How does a binder grip a surface that mixes opposing charges with greasy patches? The site on this YbjN domain-containing protein, from a mine drainage metagenome, lies mostly along strands where aspartates and arginines sit among aromatic and aliphatic side chains. A nanobody must accommodate all of them at once.

Target: MIEEVVRGIEAALDEEWLLHDRDDDEDAFRVSFKSEGARYFAIAYRDDPTFVMIGSGWTLPDDVEFAEAVELANQLNAKKKLAKVAIWEEERDVLFTIETLAATGDEIQQHMERILDVLRDTAQSFFNTLRSDDAS

Starting nanobody: EVQLVESGGGLVQPGGSLRLSCAASGGTSFINKLGWFRQAPGKEREFVAAINWDSGSPAYADSVKGRFTISADNSKNTAYLQMNSLKPEDTAVYYCAKERGPDRYDWGQGTLVTVSS

Predicted structure:
Amino acid sequence: MIEEVVRGIEAALDEEWLLHDRDDDEDAFRVSFKSEGARYFAIAYRDDPTFVMIGSGWTLPDDVEFAEAVELANQLNAKKKLAKVAIWEEERDVLFTIETLAATGDEIQQHMERILDVLRDTAQSFFNTLRSDDAS
Amino acid sequence: EVQLVESGGGLVQPGGSLRLSCAASGGTSFINKLGWFRQAPGKEREFVAAINWDSGSPAYADSVKGRFTISADNSKNTAYLQMNSLKPEDTAVYYCAKERGPDRYDWGQGTLVTVSS
């Protein structure tokens, strides 16, 4: 019963022919998968079962300044629906996430393609802009 | 379940070198990274270095840049931290870490590095 949302996530991935792995722990149900060269995750927390986080993690290239990346992340966060871009300075993690409330696995399954499209588009916008700035 | 096994800690004189290893097995992560944190007595755990296995891109805390080098051997699921020009303030328990989500790390048991004359 508590796993219904996670089953909806897995069913959506199966419909997209995306291989995935479960890596649950005491805090959360965790699904990982790859799509079009990017690594994705989906998390549903045991103590907050209607909350779902789906995202993709990257590392900033060595030659990208943190302040430049944060400025771009803010611009994207201000303009993009659904997606959130967060950056950690020392770790150089860049995280693209969609956080949502879902009462059922069917809700996630119905929206999964759009979720993945938004995450992919946001990441492409981020890195393409950074590459264009570096080509001065 | 993720298992992280550190090795290579020990006692070394200031200016000396040590090489830490972390072998990872099991589990998956949202970023294909392996990293090192350290904790000195009475202080908070702090980031040291990490490497992304997909890109090979490293990241370093400012306090270790130029002295420490992180590398990876994908065939062994192992990351290495080469620590050169060691200082007494580098004395700490060094923990291997794997990111499981934006707010979740899995940790090794730690390996002690002591830099003392």
């Amino acid at each position: 019963m508590i796993e219904e949302v996670v089953r909806g996530i897995e069913a959506a991935l199966d419909e997209e022919w995306l291989l995935h792995d479960r890596d649950d722990d005491e805090d959360a149900f965790r699904v990982s998968f790859k799509s079009e060269g990017a690594r994705y995750f989906a998390i549903a927390y045991r103590d907050d079962p209607t909350f779902v986080m789906i995202g993709s993690g990257w590392t900033l290239p060595d030659d990208v300044e943190f302040a430049e990346a944060v400025e771009l992340a803010n611009q994207l966060n201000a303009k993009k629906k659904l997606a959130k871009v967060a950056i950690w300075e020392e770790e150089r993690d860049v995280l693209f996430t969609i956080e949502t409330l879902a009462a059922t696995g069917d809700e996630i399954q119905q929206h999964m393609e759009r979720i993945l499209d938004v995450l992919r588009d946001t990441a492409q916008s981020f890195f393409n802009t950074l590459r264009s700035d570096d080509a001065s | 379940e993720v298992q992280l096994v550190e090795s290579g800690g020990g006692l070394v004189q200031p200016g000396g070198s040590l090489r830490l290893s972390c072998a990872a097995s099991g589990g998956t992560s949202f970023i294909n990274k392996l990293g090192w944190f350290r904790q000195a007595p009475g202080k908070e755990r702090e980031f040291v270095a990490a490497i992304n296995w997909d890109s090979g891109s490293p990241a370093y805390a400012d306090s270790v840049k130029g002295r420490f080098t992180i590398s990876a051997d994908n065939s062994k699921n192992t990351a290495y931290l080469q620590m050169n020009s060691l200082k007494p303030e580098d004395t700490a328990v060094y923990y291997c870490a794997k990111e499981r989500g934006p707010d979740r790390y899995d940790w090794g048991q730690g390996t002690l590095v002591t830099v003392s004359s």

Every structure and binding effect described here is computed rather than measured. Numbering runs sequentially along each chain, without an antibody scheme. Each candidate carries replacements in the template, the best nanobody so far.

## Candidate 1: CDR1 and CDR2

One would expect the T28E+I31L+S57L variant to bind more tightly than the starting template. Glu28 trades a backbone hydrogen bond to target Asp23 for a salt bridge with target Arg39, although it also approaches the target's like-charged Asp21. Leu31 keeps isoleucine's contacts and adds target Trp58 and Leu95, while Leu57 extends from target Thr59 to Pro61. Charge pairing and broader packing plausibly outweigh binder Asp103's lost hydrogen bond to target Tyr45. This becomes the template.

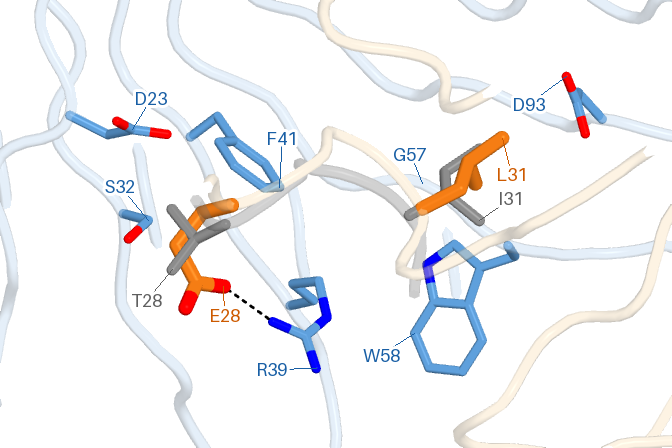
I31L and T28E near target Arg39, Gly57 and Trp58, with old side chains in gray, new ones in orange and target residues in blue. Each close-up shows one of several predicted models, with close polar atoms joined by dashes; the description keeps to bonds found in a majority of the models.

## Candidate 2: positions 28 and 33

Predicted consequence of E28T+K33I: greatly weakened binding. No reliable pose emerges. In the template, Glu28 pairs with target Arg39, while Lys33 pairs with target Asp93 and hydrogen-bonds to the target's Glu91 backbone. Neutral side chains can make neither salt bridge, a likely cause.

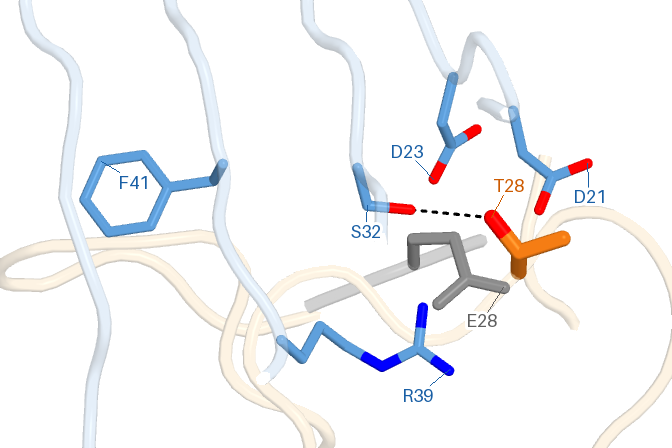
E28T near target Asp21, Asp23 and Arg39.

## Candidate 3: positions 28 and 31

The complex with the E28T+L31F variant is modelled as less tight than the template's. Thr28 rests against target Asp21, giving up the Arg39 salt bridge. The bulkier Phe31 reaches target Phe41 but leaves Trp58 and Asp93. Since a pose survives here with Thr28, losing Lys33 probably contributes to the previous candidate's larger drop.

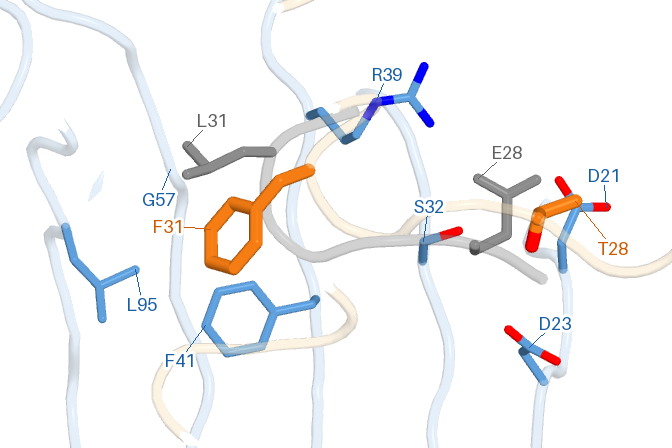
L31F and E28T amid target Asp21, Arg39, Phe41 and Leu95.

## Candidate 4: positions 29 and 30

One would expect S29Y+F30K to bind far more weakly than the template. The pose is too uncertain to read. The template's Ser29 only grazes target Arg39, while its Phe30 lies against target Phe41 and Leu95. A charged lysine may suit that nonpolar patch poorly, or tyrosine may crowd the loop.

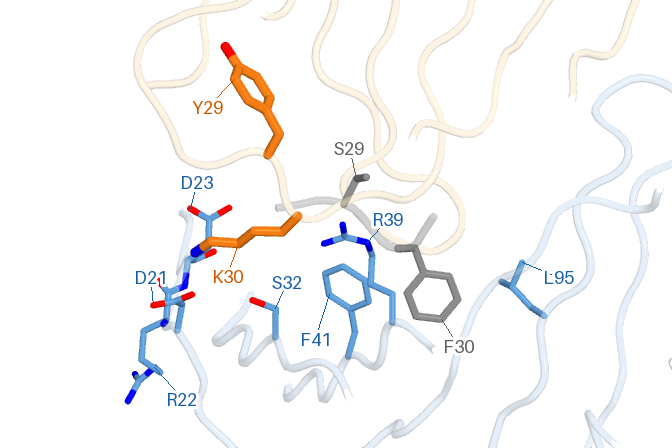
F30K and S29Y, laid onto the earlier design's pose, near target Arg39, Phe41 and Leu95.

## Candidate 5: CDR1 and CDR3

Predicted consequence of F30L+P102L: weakened binding. Leu30 still meets target Phe41 but no longer reaches Leu95. Leu102 keeps proline's partners, target Met53 and Leu95, yet lacks the ring that restrains the backbone. Binder Arg100 and Arg104 also lose polar contacts, so CDR3 may be shifting.

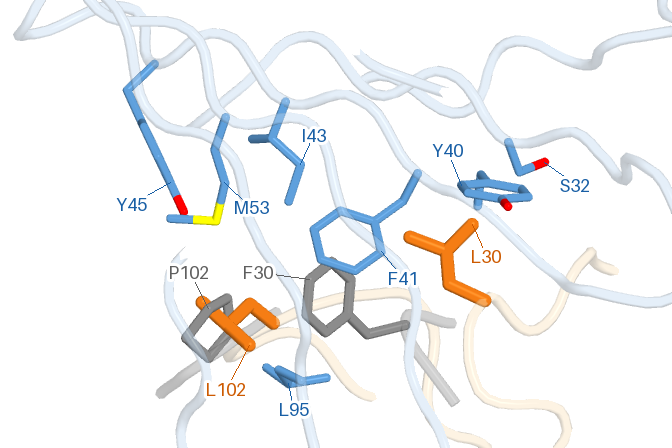
F30L and P102L near target Phe41, Met53 and Leu95.

## Candidate 6: positions 52 and 104

The N52Y+R104K complex is predicted to be looser than the template's. Tyr52 exchanges a hydrogen bond to target Thr59 for bonds to target Asp93 and the Glu91 backbone. Binder Lys33 loses its own bond to that backbone, suggesting competition. Lys104 keeps a salt bridge to target Asp27 and switches from Glu26 to Asp25.

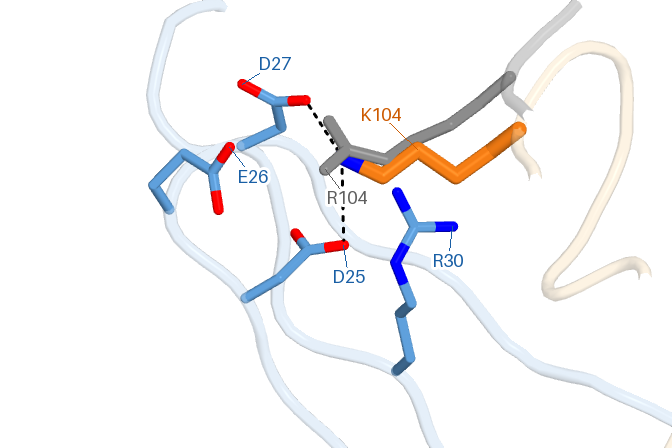
R104K beside target Asp25, Glu26, Asp27 and Arg30.

## Candidate 7: positions 30, 57 and 58

One would expect F30Y+L57A+P58L to bind more weakly than the template. Tyr30 retains the packing against target Phe41 and Leu95, and Leu58, like proline, only brushes target Asp62. The short Ala57 loses target Pro61, and binder Leu31 loses target Leu95. Thinner packing may outweigh binder Asp103's restored bond to target Tyr45.

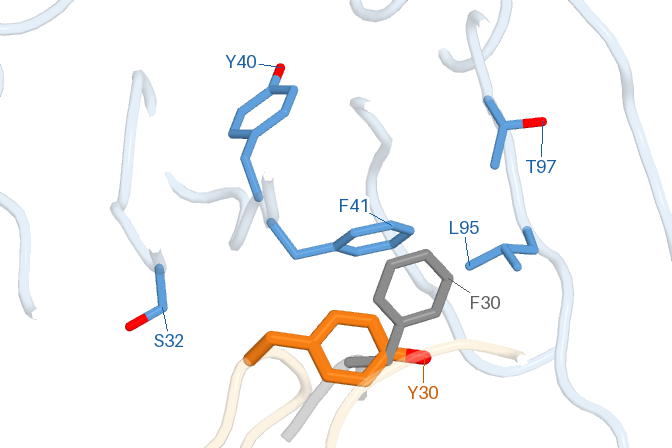
F30Y near target Phe41 and Leu95.

## Candidate 8: positions 99 and 101

Predicted consequence of E99D+G101F: strengthened binding. Gly101 makes no lasting contact, whereas Phe101 spreads across target Asp23, Arg30, Val31, Ser32 and Phe41. Asp99, like the glutamate before it, remains near the target's like-charged Asp93. Binder Pro102 gains target Ile43, though binder Arg100 gives up bonds to target Asp25 and Arg30. Covering an unused surface with a ring is the likeliest benefit, but the replacements are not tested separately. Both enter the template.

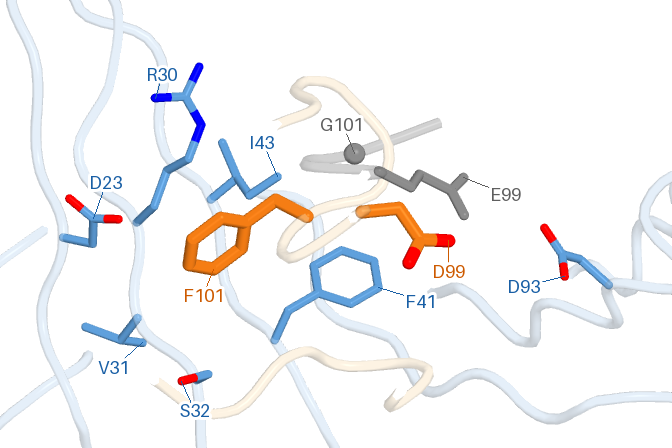
G101F and E99D with target Asp23, Arg30, Val31, Ser32, Phe41 and Asp93.

## Candidate 9: positions 29 and 53

The S29G+W53M complex is computed to be tighter than the template's. Gly29 only skims target Ser32 and Arg39, and neither tryptophan nor methionine at binder position 53 holds a steady contact. The contacts do not explain the gain, though glycine might let CDR1 settle more easily. This is the new template.

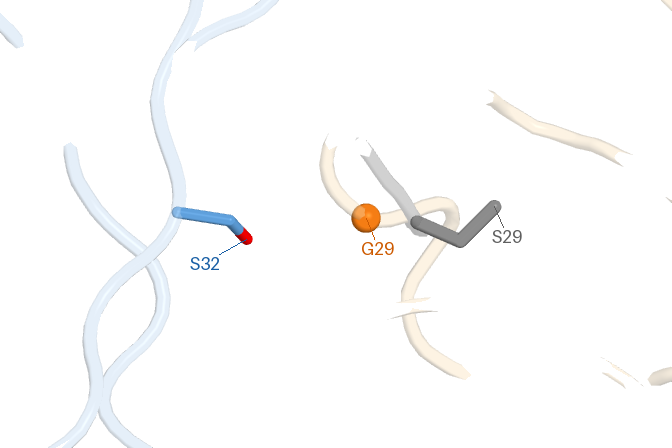
S29G beside target Ser32.

## Candidate 10: positions 30 and 100

One would expect F30H+R100Y to bind about as tightly as the template. His30 keeps target Phe41 but loses Gly57 and Leu95. Tyr100 lies against target Asp23 in place of a salt bridge, and binder Asp103 gains packing on target Tyr45. Losses and gains may cancel, and the template stays.

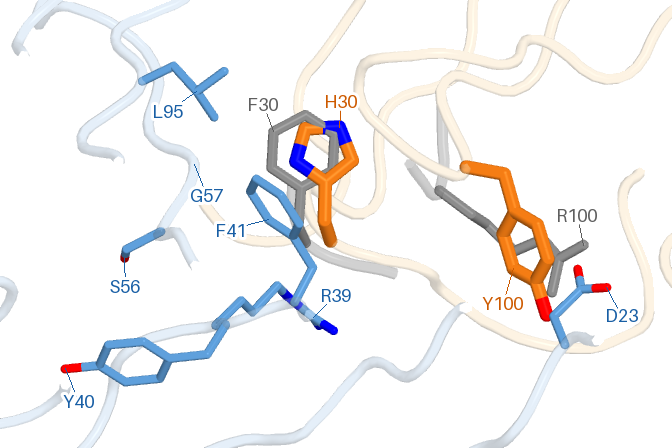
F30H and R100Y near target Asp23, Phe41, Gly57 and Leu95.

## Candidate 11: positions 29 and 101

Predicted consequence of G29E+F101Q: weakened binding. Glu29 adds a backbone hydrogen bond to target Arg39, but Gln101 retains only target Phe41 from the ring's broad footprint. A flexible, polar side chain probably covers this surface less well.

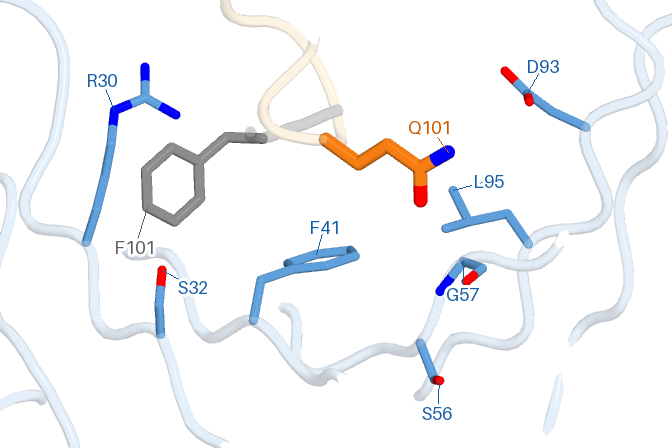
F101Q near target Arg30, Ser32 and Phe41.

## Candidate 12: positions 28 and 100

The E28Q+R100H complex is predicted to be much looser than the template's. Glu28 by now pairs with target Lys34 as well as Arg39, and neutral Gln28 leaves both for target Asp21 and Asp23. His100 hydrogen-bonds to target Asp23 in place of a salt bridge. Because candidate 10 tolerates losing Arg100, suspicion falls mainly on the missing charge at position 28.

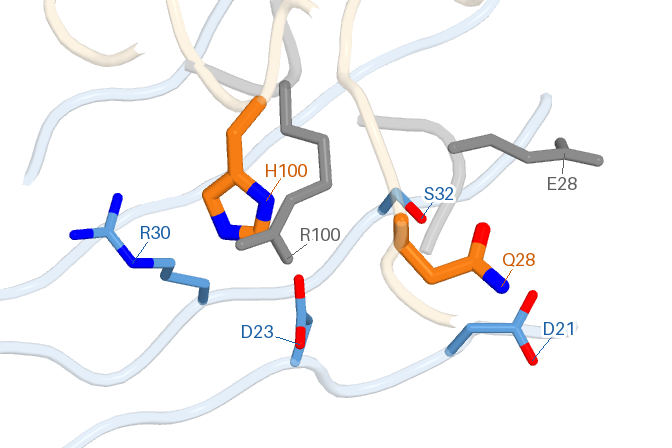
E28Q and R100H near target Asp21, Asp23 and Arg30, with the old binder laid onto the new pose.

## Candidate 13: positions 57 and 103

One would expect L57V+D103S to bind far more weakly than the template. Val57 keeps target Thr59 but falls short of Pro61 and Asp62. Ser103 merely grazes target Trp88, giving up aspartate's salt bridge to target Arg30 and hydrogen bond to Tyr45. Either loss could matter.

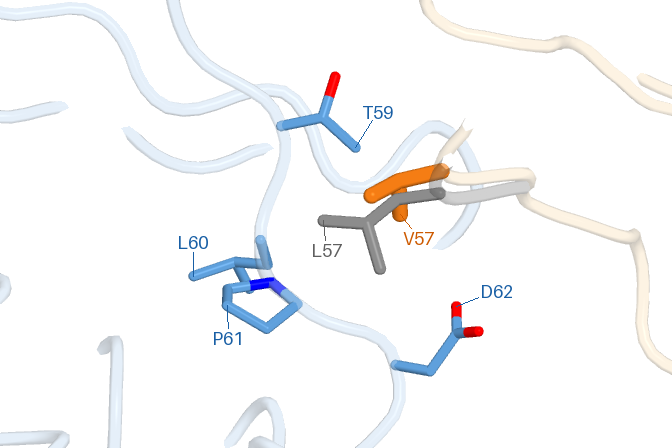
L57V along target Thr59, Leu60, Pro61 and Asp62.

## Candidate 14: positions 52 and 101

Predicted consequence of N52R+F101I: greatly weakened binding. Arg52 keeps the hydrogen bond to target Thr59 and adds a salt bridge to Asp93, yet binder Leu31, Leu57 and Ala59 all lose packing, perhaps displaced by its bulk. Branched Ile101 keeps target Arg30 and Phe41 and gains Ile43, but abandons Asp23, Val31 and Ser32.

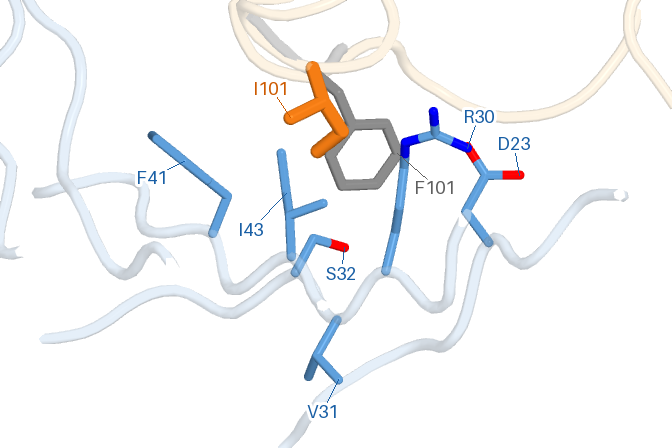
F101I among target Asp23, Arg30, Val31, Ser32, Phe41 and Ile43.

## Candidate 15: positions 30 and 59

The F30M+A59Y complex is modelled as much looser than the template's. Met30 holds target Phe41 and Leu95 but loses Gly57, and Tyr59 keeps target Glu91 but loses Arg92. Despite new contacts elsewhere, binder Phe47 leaves target Glu90 and Glu91, and binder Lys33 loses its bond to the Glu91 backbone. Tyrosine may be wedging this edge open.

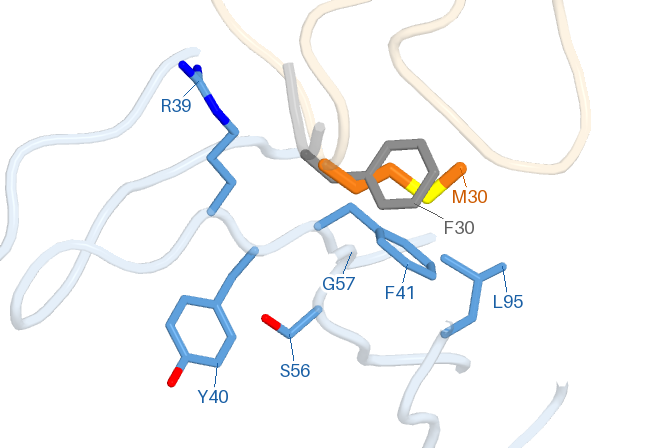
F30M near target Phe41, Gly57 and Leu95.

## What the site asks for

The best design is candidate 9, carrying T28E+S29G+I31L+W53M+S57L+E99D+G101F. It is predicted to bind far more tightly than the starting nanobody, with a confidently modelled interface.

Final nanobody: EVQLVESGGGLVQPGGSLRLSCAASGGEGFLNKLGWFRQAPGKEREFVAAINMDSGLPAYADSVKGRFTISADNSKNTAYLQMNSLKPEDTAVYYCAKDRFPDRYDWGQGTLVTVSS

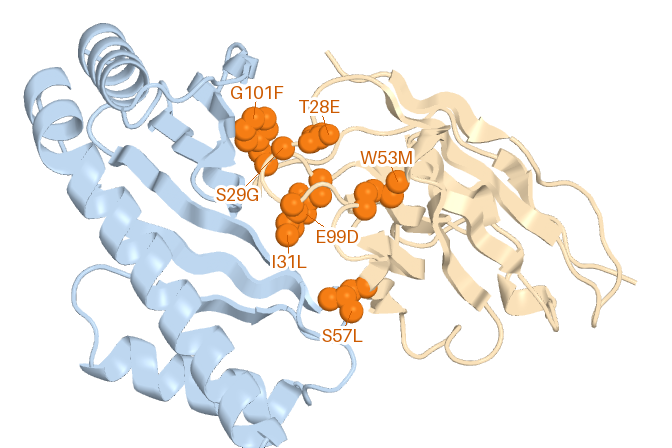
The final complex, with the target in pale blue, the binder in pale orange and side chains that differ from the start as orange spheres.

The predictions favor matched charges around a well-packed center. The binder offers an acid at position 28 to target Lys34 and Arg39, a lysine at 33 to target Asp93, and an aspartate at 103 to target Arg30 and Tyr45. Binder Asp54 and Arg104 add further salt bridges, while Arg100 appears more negotiable.

For packing, the predictions favor rings at binder positions 30 and 101 against target Phe41, leucine at 31 over target Gly57 and Trp58, and a leucine at 57 long enough to reach target Pro61. Pro102 and a small residue at 29 complete the preferred loops.

They disfavor neutralizing positions 28, 33 or 103, shortening 57, giving up the ring at 101, and adding bulk at 52 or 59, where new contacts come with losses among neighbors. Because the replacements always come in groups, each preference remains an inference.